A phenylalanine on a surface loop marks this site, offering its ring between asparagines on one side and a leucine and an isoleucine on the other. The target is a putative beta-lactamase-inhibitor-like PepSY-like domain-containing protein from Bacteroidota, possibly a single domain of it. A 64-residue minibinder meets it with two helices. All structures and binding effects here come from computation, not measurement.

Target: MKKIIVLLLFPMALFAQKDKKIDWDELPQKAQTFLKTNFTKEKAQQILKETEDYLETIYQVTFQGKLKIKFDKNGNWKEVDGHRKPIPTRFIPEKILTYIKKSFPNNEVVKIEKEKKKYEVEISNGLELEFDREGNFLRIDS

Starting binder: DDDDDDELYYEVMRFLKSAMRIVDRYAERNGGSEAGRRAEQLLRALIALMGAIESEHRARKAAQ

This is the structural model for those sequences.
Amino acid sequence: MKKIIVLLLFPMALFAQKDKKIDWDELPQKAQTFLKTNFTKEKAQQILKETEDYLETIYQVTFQGKLKIKFDKNGNWKEVDGHRKPIPTRFIPEKILTYIKKSFPNNEVVKIEKEKKKYEVEISNGLELEFDREGNFLRIDS
Amino acid sequence: DDDDDDELYYEVMRFLKSAMRIVDRYAERNGGSEAGRRAEQLLRALIALMGAIESEHRARKAAQ
Repeated sequence: MKKIIVLLLFPMALFAQKDKKIDWDELPQKAQTFLKTNFTKEKAQQILKETEDYLETIYQVTFQGKLKIKFDKNGNWKEVDGHRKPIPTRFIPEKILTYIKKSFPNNEVVKIEKEKKKYEVEISNGLELEFDREGNFLRIDS
Repeated sequence: DDDDDDELYYEVMRFLKSAMRIVDRYAERNGGSEAGRRAEQLLRALIALMGAIESEHRARKAAQ
């Protein structure tokens, strides 16, 4: 009498957990380097891996004070959100920083998102600015 | 009092951000017309006014 191994074929993929806590060493190397370079005094409070079915993997690192940084599956930064507090700017295209310093000299960058065709930047007065991927100003948004 | 000045400041800032969005959109869609060129001039003036108002607000708060 042959036993049927049905339980081993149960698809664990049906339990789609959107957020999974991970350790530092599970971050992509590129993300680790980015954090060490630009956020030298901050310690991560939580690291989450978000996995959606076949679409994309996102790593989210949360620091004290609600600072939040998102990376794609390869460890490239996608979003740095200072939660209305100034963020480090070494990784931001110089043309973007030059435009903001000239046009909005009383403001600092508090959030940046890197999208396929543009950057979206929020400054400390809440104004949102769009730039192309070469750093040229496109428009004032939202 | 200081609370009334702060309320006016935030009201003006809200207006300026909205006006800048609208004027920028108009200038973008109408580049090459007289109205579009005047919209670009207005946008630059709105940016400068925002800067002046922000500078005065920061100076007032620093003196408190």

Each step mutates the working design, the best binder so far. Residues numbered 99 and above belong to the target, and lower numbers to the binder.

## Step 1: Leu43Met and Arg58Gln

In helix 2, Leu43 grazes target Ile140, while Arg58 lies against Asn106 and hydrogen-bonds to it, backbone included. Do Leu43Met and Arg58Gln weaken the predicted interaction?

Result: Yes, they weaken it. Met43 settles against Ile140, but Gln58 hardly reaches Asn106, and Met13 leaves Asn125. The looser contact with Asn106 may contribute, though the mutations are not tested separately.

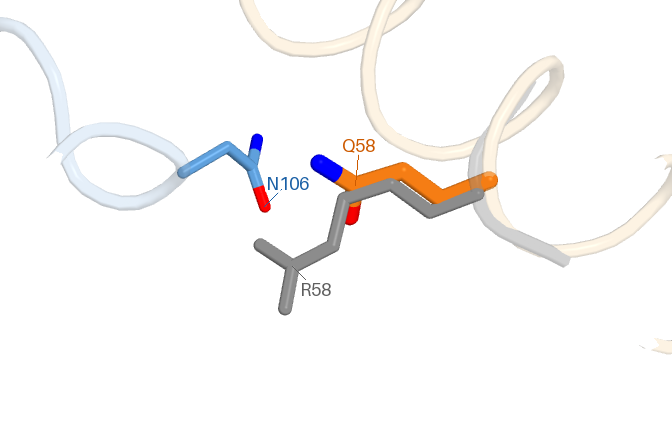
Arg58Gln beside Asn106, with the old side chain gray, the new one orange and the target blue. Dashes in these pictures mark polar contacts in a single prediction; the discussion ignores those that don't recur across predictions.

## Step 2: Met20Arg

Met20, in helix 1, rests on target Phe104 and Ile140. After Met20Arg, is the binder predicted to attach better?

Result: No, far less well, and no reliable binding position emerges. These nonpolar neighbors probably cannot compensate for burying a charge.

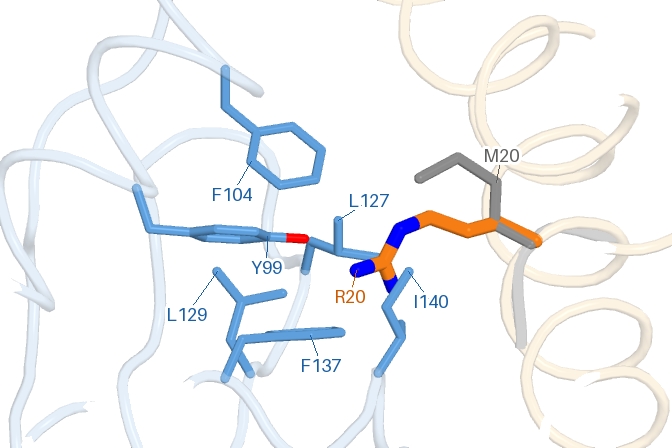
Met20Arg, overlaid on the earlier pose, among Phe104, Leu127 and Ile140.

## Step 3: Lys17Val and Arg58Tyr

Lys17, in helix 1, hydrogen-bonds to the target's Asn125 backbone and lies along Leu127, while Arg58 holds Asn106. Is the effect of Lys17Val and Arg58Tyr on predicted affinity positive, negative or null?

Result: Strongly negative, with the binder's placement uncertain. Valine cannot supply lysine's hydrogen bond, and tyrosine may fit poorly, so either could be responsible.

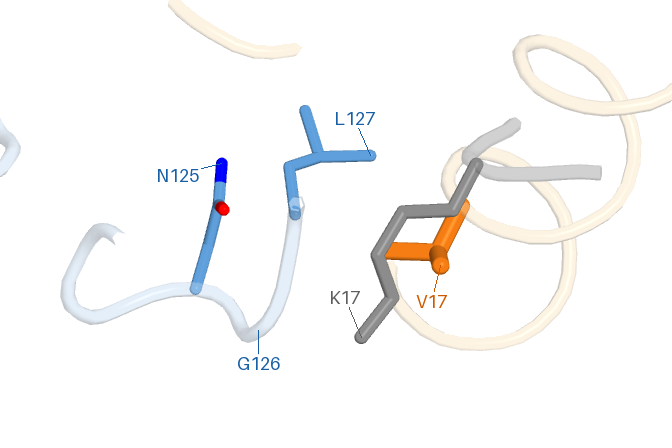
Lys17Val near Asn125, Gly126 and Leu127.

## Step 4: Asp24Ser

Asp24, in helix 1, touches target Arg139 and hydrogen-bonds to the Ile140 backbone. What does Asp24Ser do to the computed strength of the complex?

Result: It strengthens it and joins the working design. Ser24 keeps the backbone bond and nestles against Ile140, although Met20 slips off Phe104. A small, neutral hydroxyl may suit this strand edge because it costs less to bury than a carboxylate.

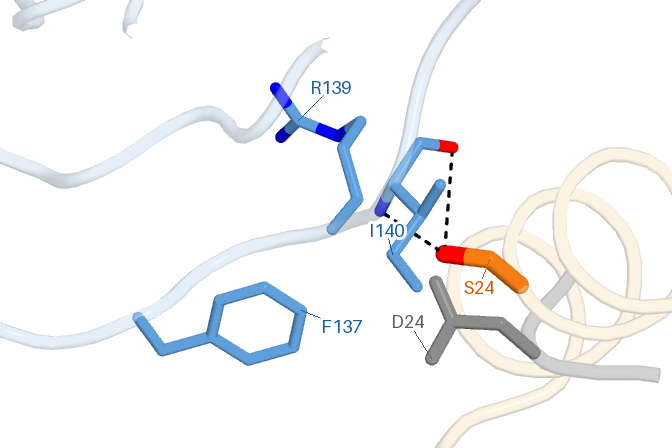
Asp24Ser beside Phe137, Arg139 and Ile140.

## Step 5: Glu54Arg and Ser55Ile

In helix 2, Glu54 touches target Asn106 and hydrogen-bonds to Asn107 and Asn125, while Ser55 bonds to Asn106. Do Glu54Arg and Ser55Ile weaken the modelled interaction?

Result: Yes, severely, leaving no dependable pose. Reversing one charge and removing a hydroxyl plausibly upsets the bonding to all three asparagines.

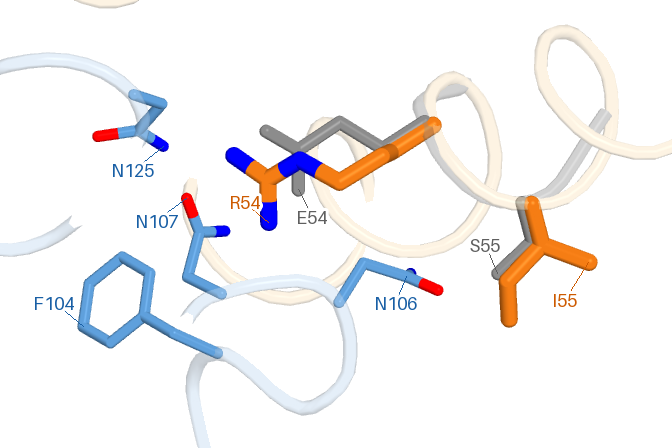
Glu54Arg and Ser55Ile, overlaid on the earlier pose, near Asn106, Asn107 and Asn125.

## Step 6: Lys17Met and Glu54Ser

Lys17 and Glu54 both hydrogen-bond to target Asn125, with Lys17 also covering Leu127 and Glu54 reaching Asn106 and Asn107. After Lys17Met and Glu54Ser, is attachment expected to improve?

Result: No, it is much poorer. Met17 still lies on Asn125 and Leu127, and Ser54 bonds to Asn106, but the hydrogen bonds to Asn125 and Asn107 vanish. Arg21 also loses Asp141, and Met50 loses Leu127. Packing seemingly cannot replace the polar links.

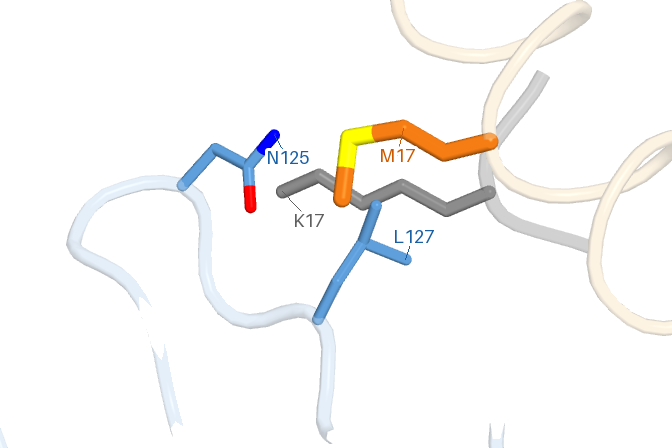
Lys17Met against Asn125 and Leu127.

## Step 7: Glu28Thr and Ser55Gly

Glu28, in helix 1, forms a salt bridge with target Arg139, and Ser55 hydrogen-bonds to Asn106. Is the predicted effect of Glu28Thr and Ser55Gly on affinity positive, negative or null?

Result: Positive, and both are carried forward. Thr28 leans on Arg139 and hydrogen-bonds to it, Gly55 only brushes Asn106, and Arg25 gains a bond to target Ser142. Smaller residues may let the helices seat better, though neither can be credited alone.

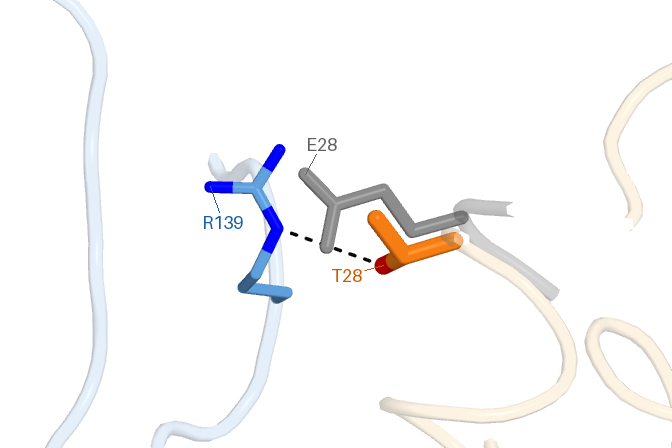
Glu28Thr beside Arg139.

## Step 8: Met20Ile

Met20 now rests on target Ile140. What does Met20Ile do to the modelled strength of the complex?

Result: It weakens it. Ile20 keeps that contact and Arg21 gains Leu127, but Thr28 loses its bond to Arg139. Being nonpolar is apparently not enough here, and methionine's flexible, unbranched shape may matter too.

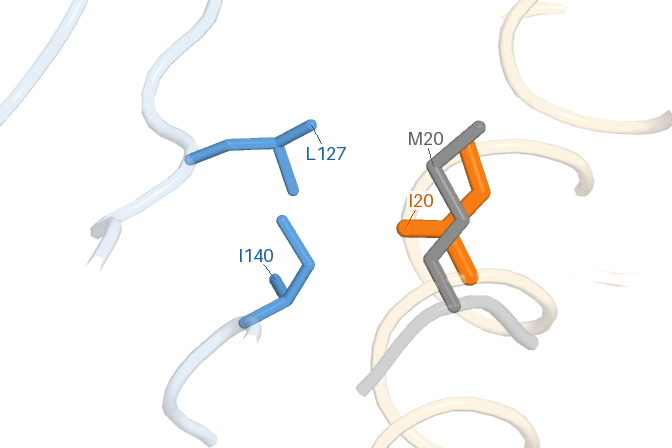
Met20Ile beside Leu127 and Ile140.

## Step 9: Lys17Glu and Glu54Ser

Lys17 covers target Leu127 and bonds to the Asn125 backbone, while Glu54 touches Asn106 and bonds to Asn107. Do Lys17Glu and Glu54Ser weaken the predicted interaction?

Result: Yes, greatly, and the binder finds no convincing position. Glutamate cannot donate a hydrogen bond as lysine does, and serine is probably too short to reach Asn107.

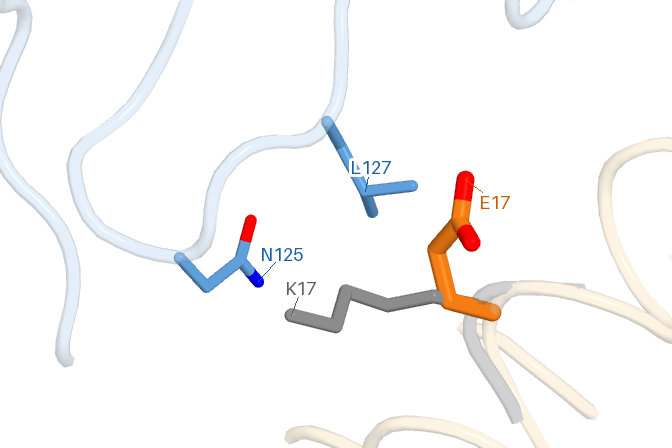
Lys17Glu, overlaid on the earlier pose, near Asn125 and Leu127.

## Step 10: Arg21Leu and Arg25His

In helix 1, Arg21 lies against Ser142, the last residue of the target chain, and Arg25 hydrogen-bonds to it. After Arg21Leu and Arg25His, is the binder predicted to attach better?

Result: No, less well. Leu21 meets Asp141 and Ser142, and Met20 regains Phe104, but His25 makes no lasting contact. This acidic chain end may prefer arginine's reach and charge.

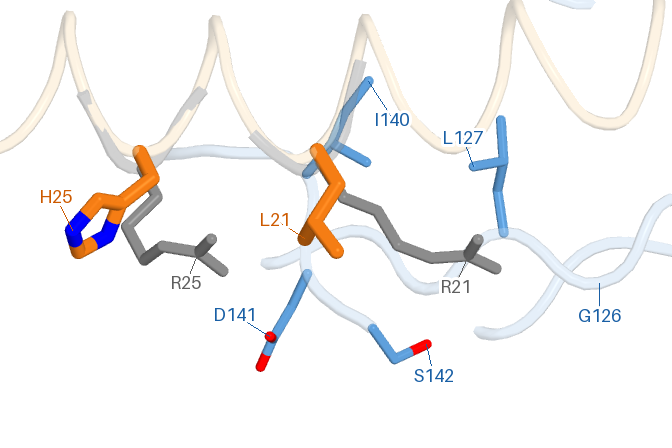
Arg21Leu and Arg25His near Asp141 and Ser142.

## Step 11: Gly31Pro and Gln41Arg

Neither Gly31, in the binder's loop, nor Gln41, in helix 2, steadily touches the target. Is the effect of Gly31Pro and Gln41Arg on computed affinity positive, negative or null?

Result: Essentially null, and they are not kept. Both new residues also stay clear of the target, which likely explains the indifference.

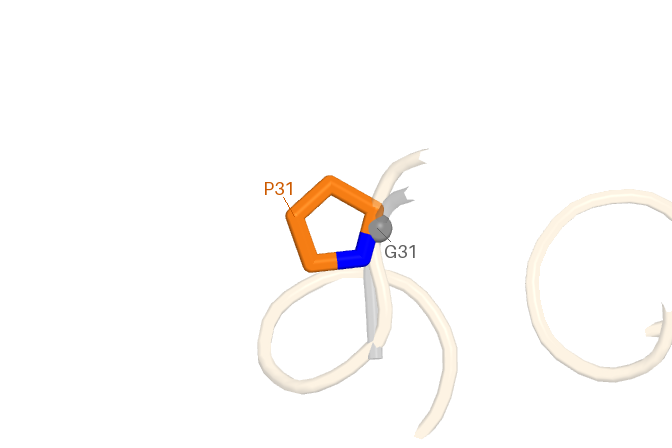
Gly31Pro, with no target residue close enough to draw.

## Step 12: Arg21Lys and Leu43Glu

Arg21 rests on target Ser142, and Leu43 skims Ile140. What do Arg21Lys and Leu43Glu do to the predicted strength of the complex?

Result: They weaken it sharply. Lys21 only grazes Leu127 and residues 140 to 142, while Glu43 presses on Ile140. A carboxylate against a nonpolar side chain may be costly, as may the looser contact at 21.

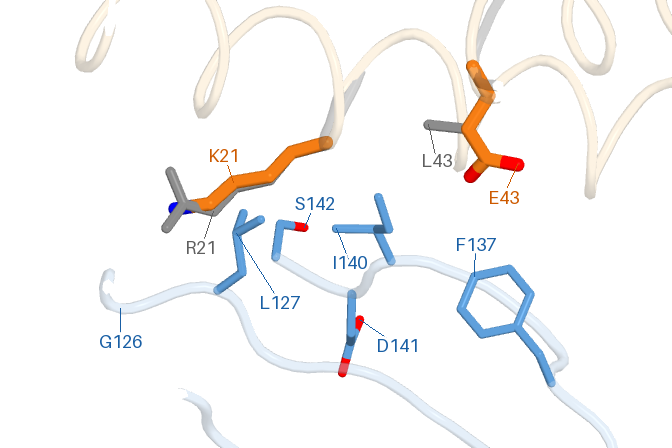
Arg21Lys and Leu43Glu around Leu127, Ile140, Asp141 and Ser142.

## Step 13: Met50Leu and Gly51Ala

In helix 2, Met50 contacts target Phe104 and Leu127, and Gly51 lightly touches Asn106. Do Met50Leu and Gly51Ala weaken the computed interaction?

Result: No, it tightens, and both enter the working design. Leu50 keeps Phe104 but gives up Leu127, Ala51 meets Pro105, and Met20 returns to Phe104. Together they probably enclose the loop more snugly, and alanine also favors a helix more than glycine does.

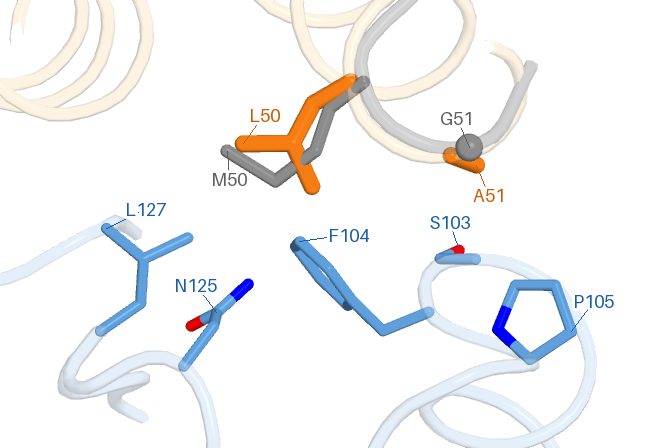
Met50Leu and Gly51Ala beside Phe104, Pro105 and Leu127.

## Step 14: Glu54Phe

Glu54 hydrogen-bonds to target Asn107 and Asn125. After Glu54Phe, is attachment expected to improve?

Result: No, it is far worse, with no trustworthy pose. A phenyl ring cannot take over those bonds, and this lone mutation suggests that they matter greatly.

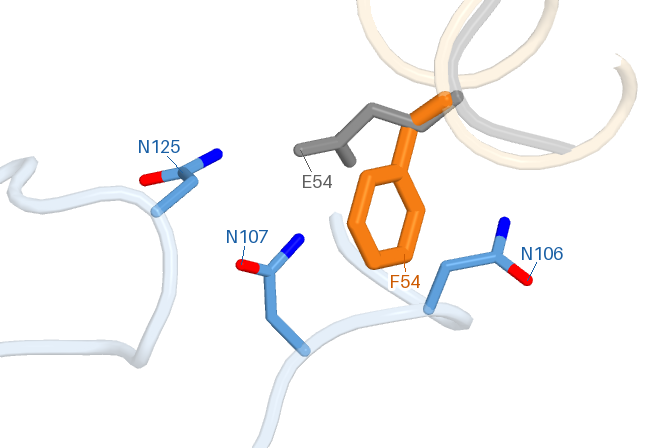
Glu54Phe, overlaid on the earlier pose, among Asn106, Asn107 and Asn125.

## Step 15: Met13Ser and Arg58Ile

Met13, in helix 1, now has no stable target contact, and Arg58 simply rests on Asn106. Is the predicted effect of Met13Ser and Arg58Ile on affinity positive, negative or null?

Result: About null, so the working design stands. Ser13 stays clear and Ile58 rests on Asn106, although Leu50 loses Phe104. At this stage, position 58 seems to need contact more than charge.

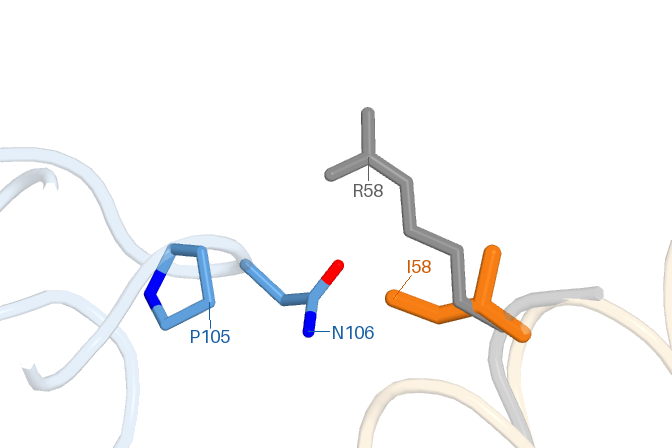
Arg58Ile near Pro105 and Asn106.

## Step 16: Ala51Tyr and Glu54Ser

Ala51 sits against target Pro105, and Glu54 links Asn107 and Asn125. What do Ala51Tyr and Glu54Ser do to the modelled strength of the complex?

Result: They weaken it greatly, leaving the binding position unresolved. Tyrosine may crowd the loop, but Glu54Ser also appears in two earlier large losses and might suffice alone.

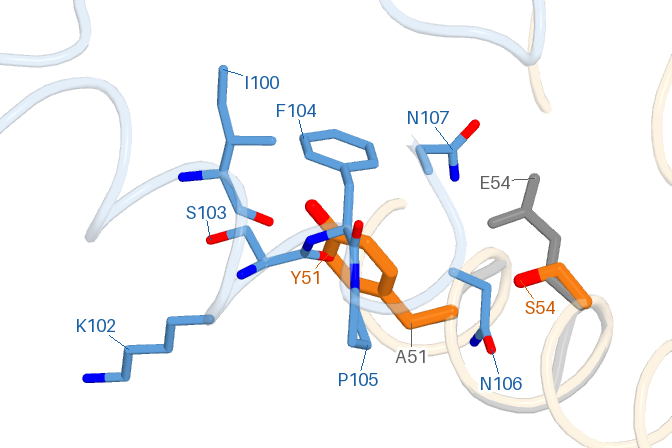
Ala51Tyr and Glu54Ser, overlaid on the earlier pose, along Phe104, Pro105, Asn106 and Asn107.

## Step 17: Glu54Arg

Glu54 still bonds to target Asn107 and Asn125. Does Glu54Arg by itself weaken the predicted interaction?

Result: Yes, drastically, and no credible pose remains. Arginine is long and polar but donates hydrogen bonds, so the asparagines appear to need an acceptor with glutamate's reach.

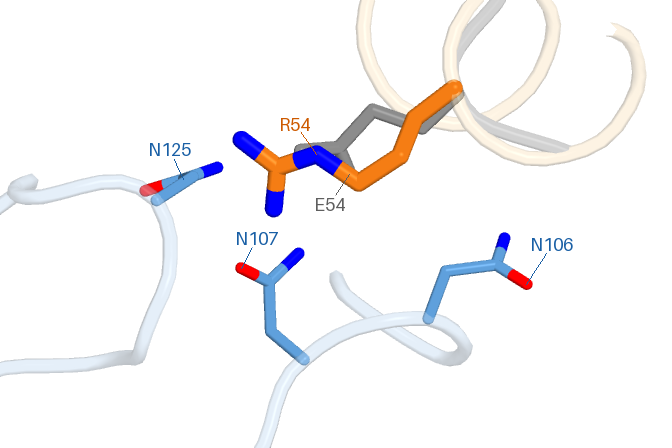
Glu54Arg, overlaid on the earlier pose, near Asn106, Asn107 and Asn125.

## Step 18: Arg21His and Glu54Phe

Arg21 lies on target Ser142, and Glu54 spans Asn107 and Asn125. After Arg21His and Glu54Phe, is the binder predicted to attach better?

Result: No, much less well, and its placement is uncertain. Glu54Phe alone does as much, so little can be inferred about His21.

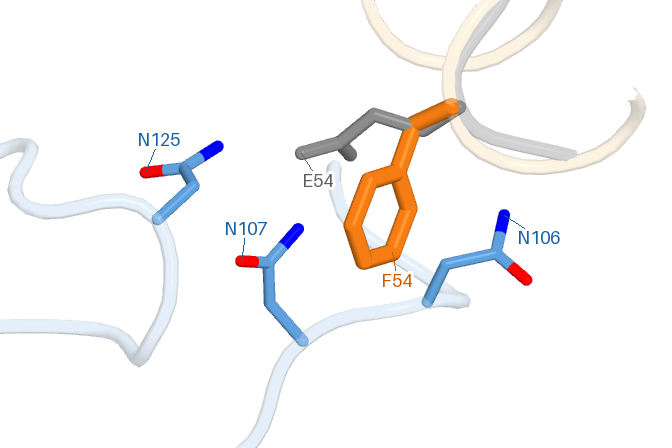
Glu54Phe, overlaid on the earlier pose, beside Asn106, Asn107 and Asn125.

## What this target wants

The best design emerges from step 13 and carries Asp24Ser, Glu28Thr, Met50Leu, Gly51Ala and Ser55Gly. It is predicted to bind far better than the start, with a confidently modelled interface.

Final binder: DDDDDDELYYEVMRFLKSAMRIVSRYATRNGGSEAGRRAEQLLRALIALLAAIEGEHRARKAAQ

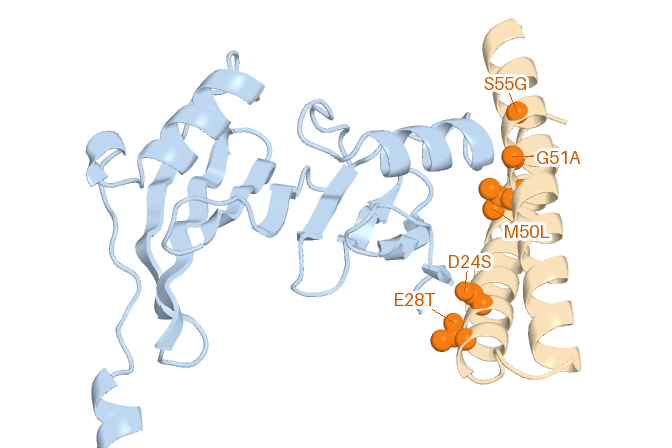
The whole final complex, with the target pale blue, the binder pale orange and side chains that differ from the start as orange spheres.

The predictions favor a nonpolar center. Binder Met20 spans target Phe104, Leu127 and Ile140, while Ile47, Leu50 and a small Ala51 cover the stretch from Ser103 to Pro105. Beside them, the predictions favor Glu54 bonding to Asn107 and Asn125, since every replacement tried comes with a large loss. Lys17 appears useful as a donor to the Asn125 backbone, though it is never changed alone.

At the target's chain end, the favored arrangement has small hydroxyl residues at 24 and 28, bonding to Ile140 and Arg139, and arginines at 21 and 25 facing Ser142. Position 58 can apparently cover Asn106 with either arginine or isoleucine.

Above all, the predictions argue against replacing Glu54 or putting arginine or isoleucine at 20. Less certainly, because the evidence comes from paired mutations, they discourage an acid at 43, bulk at 51 or 55, and giving up Lys17 or the two arginines facing Ser142.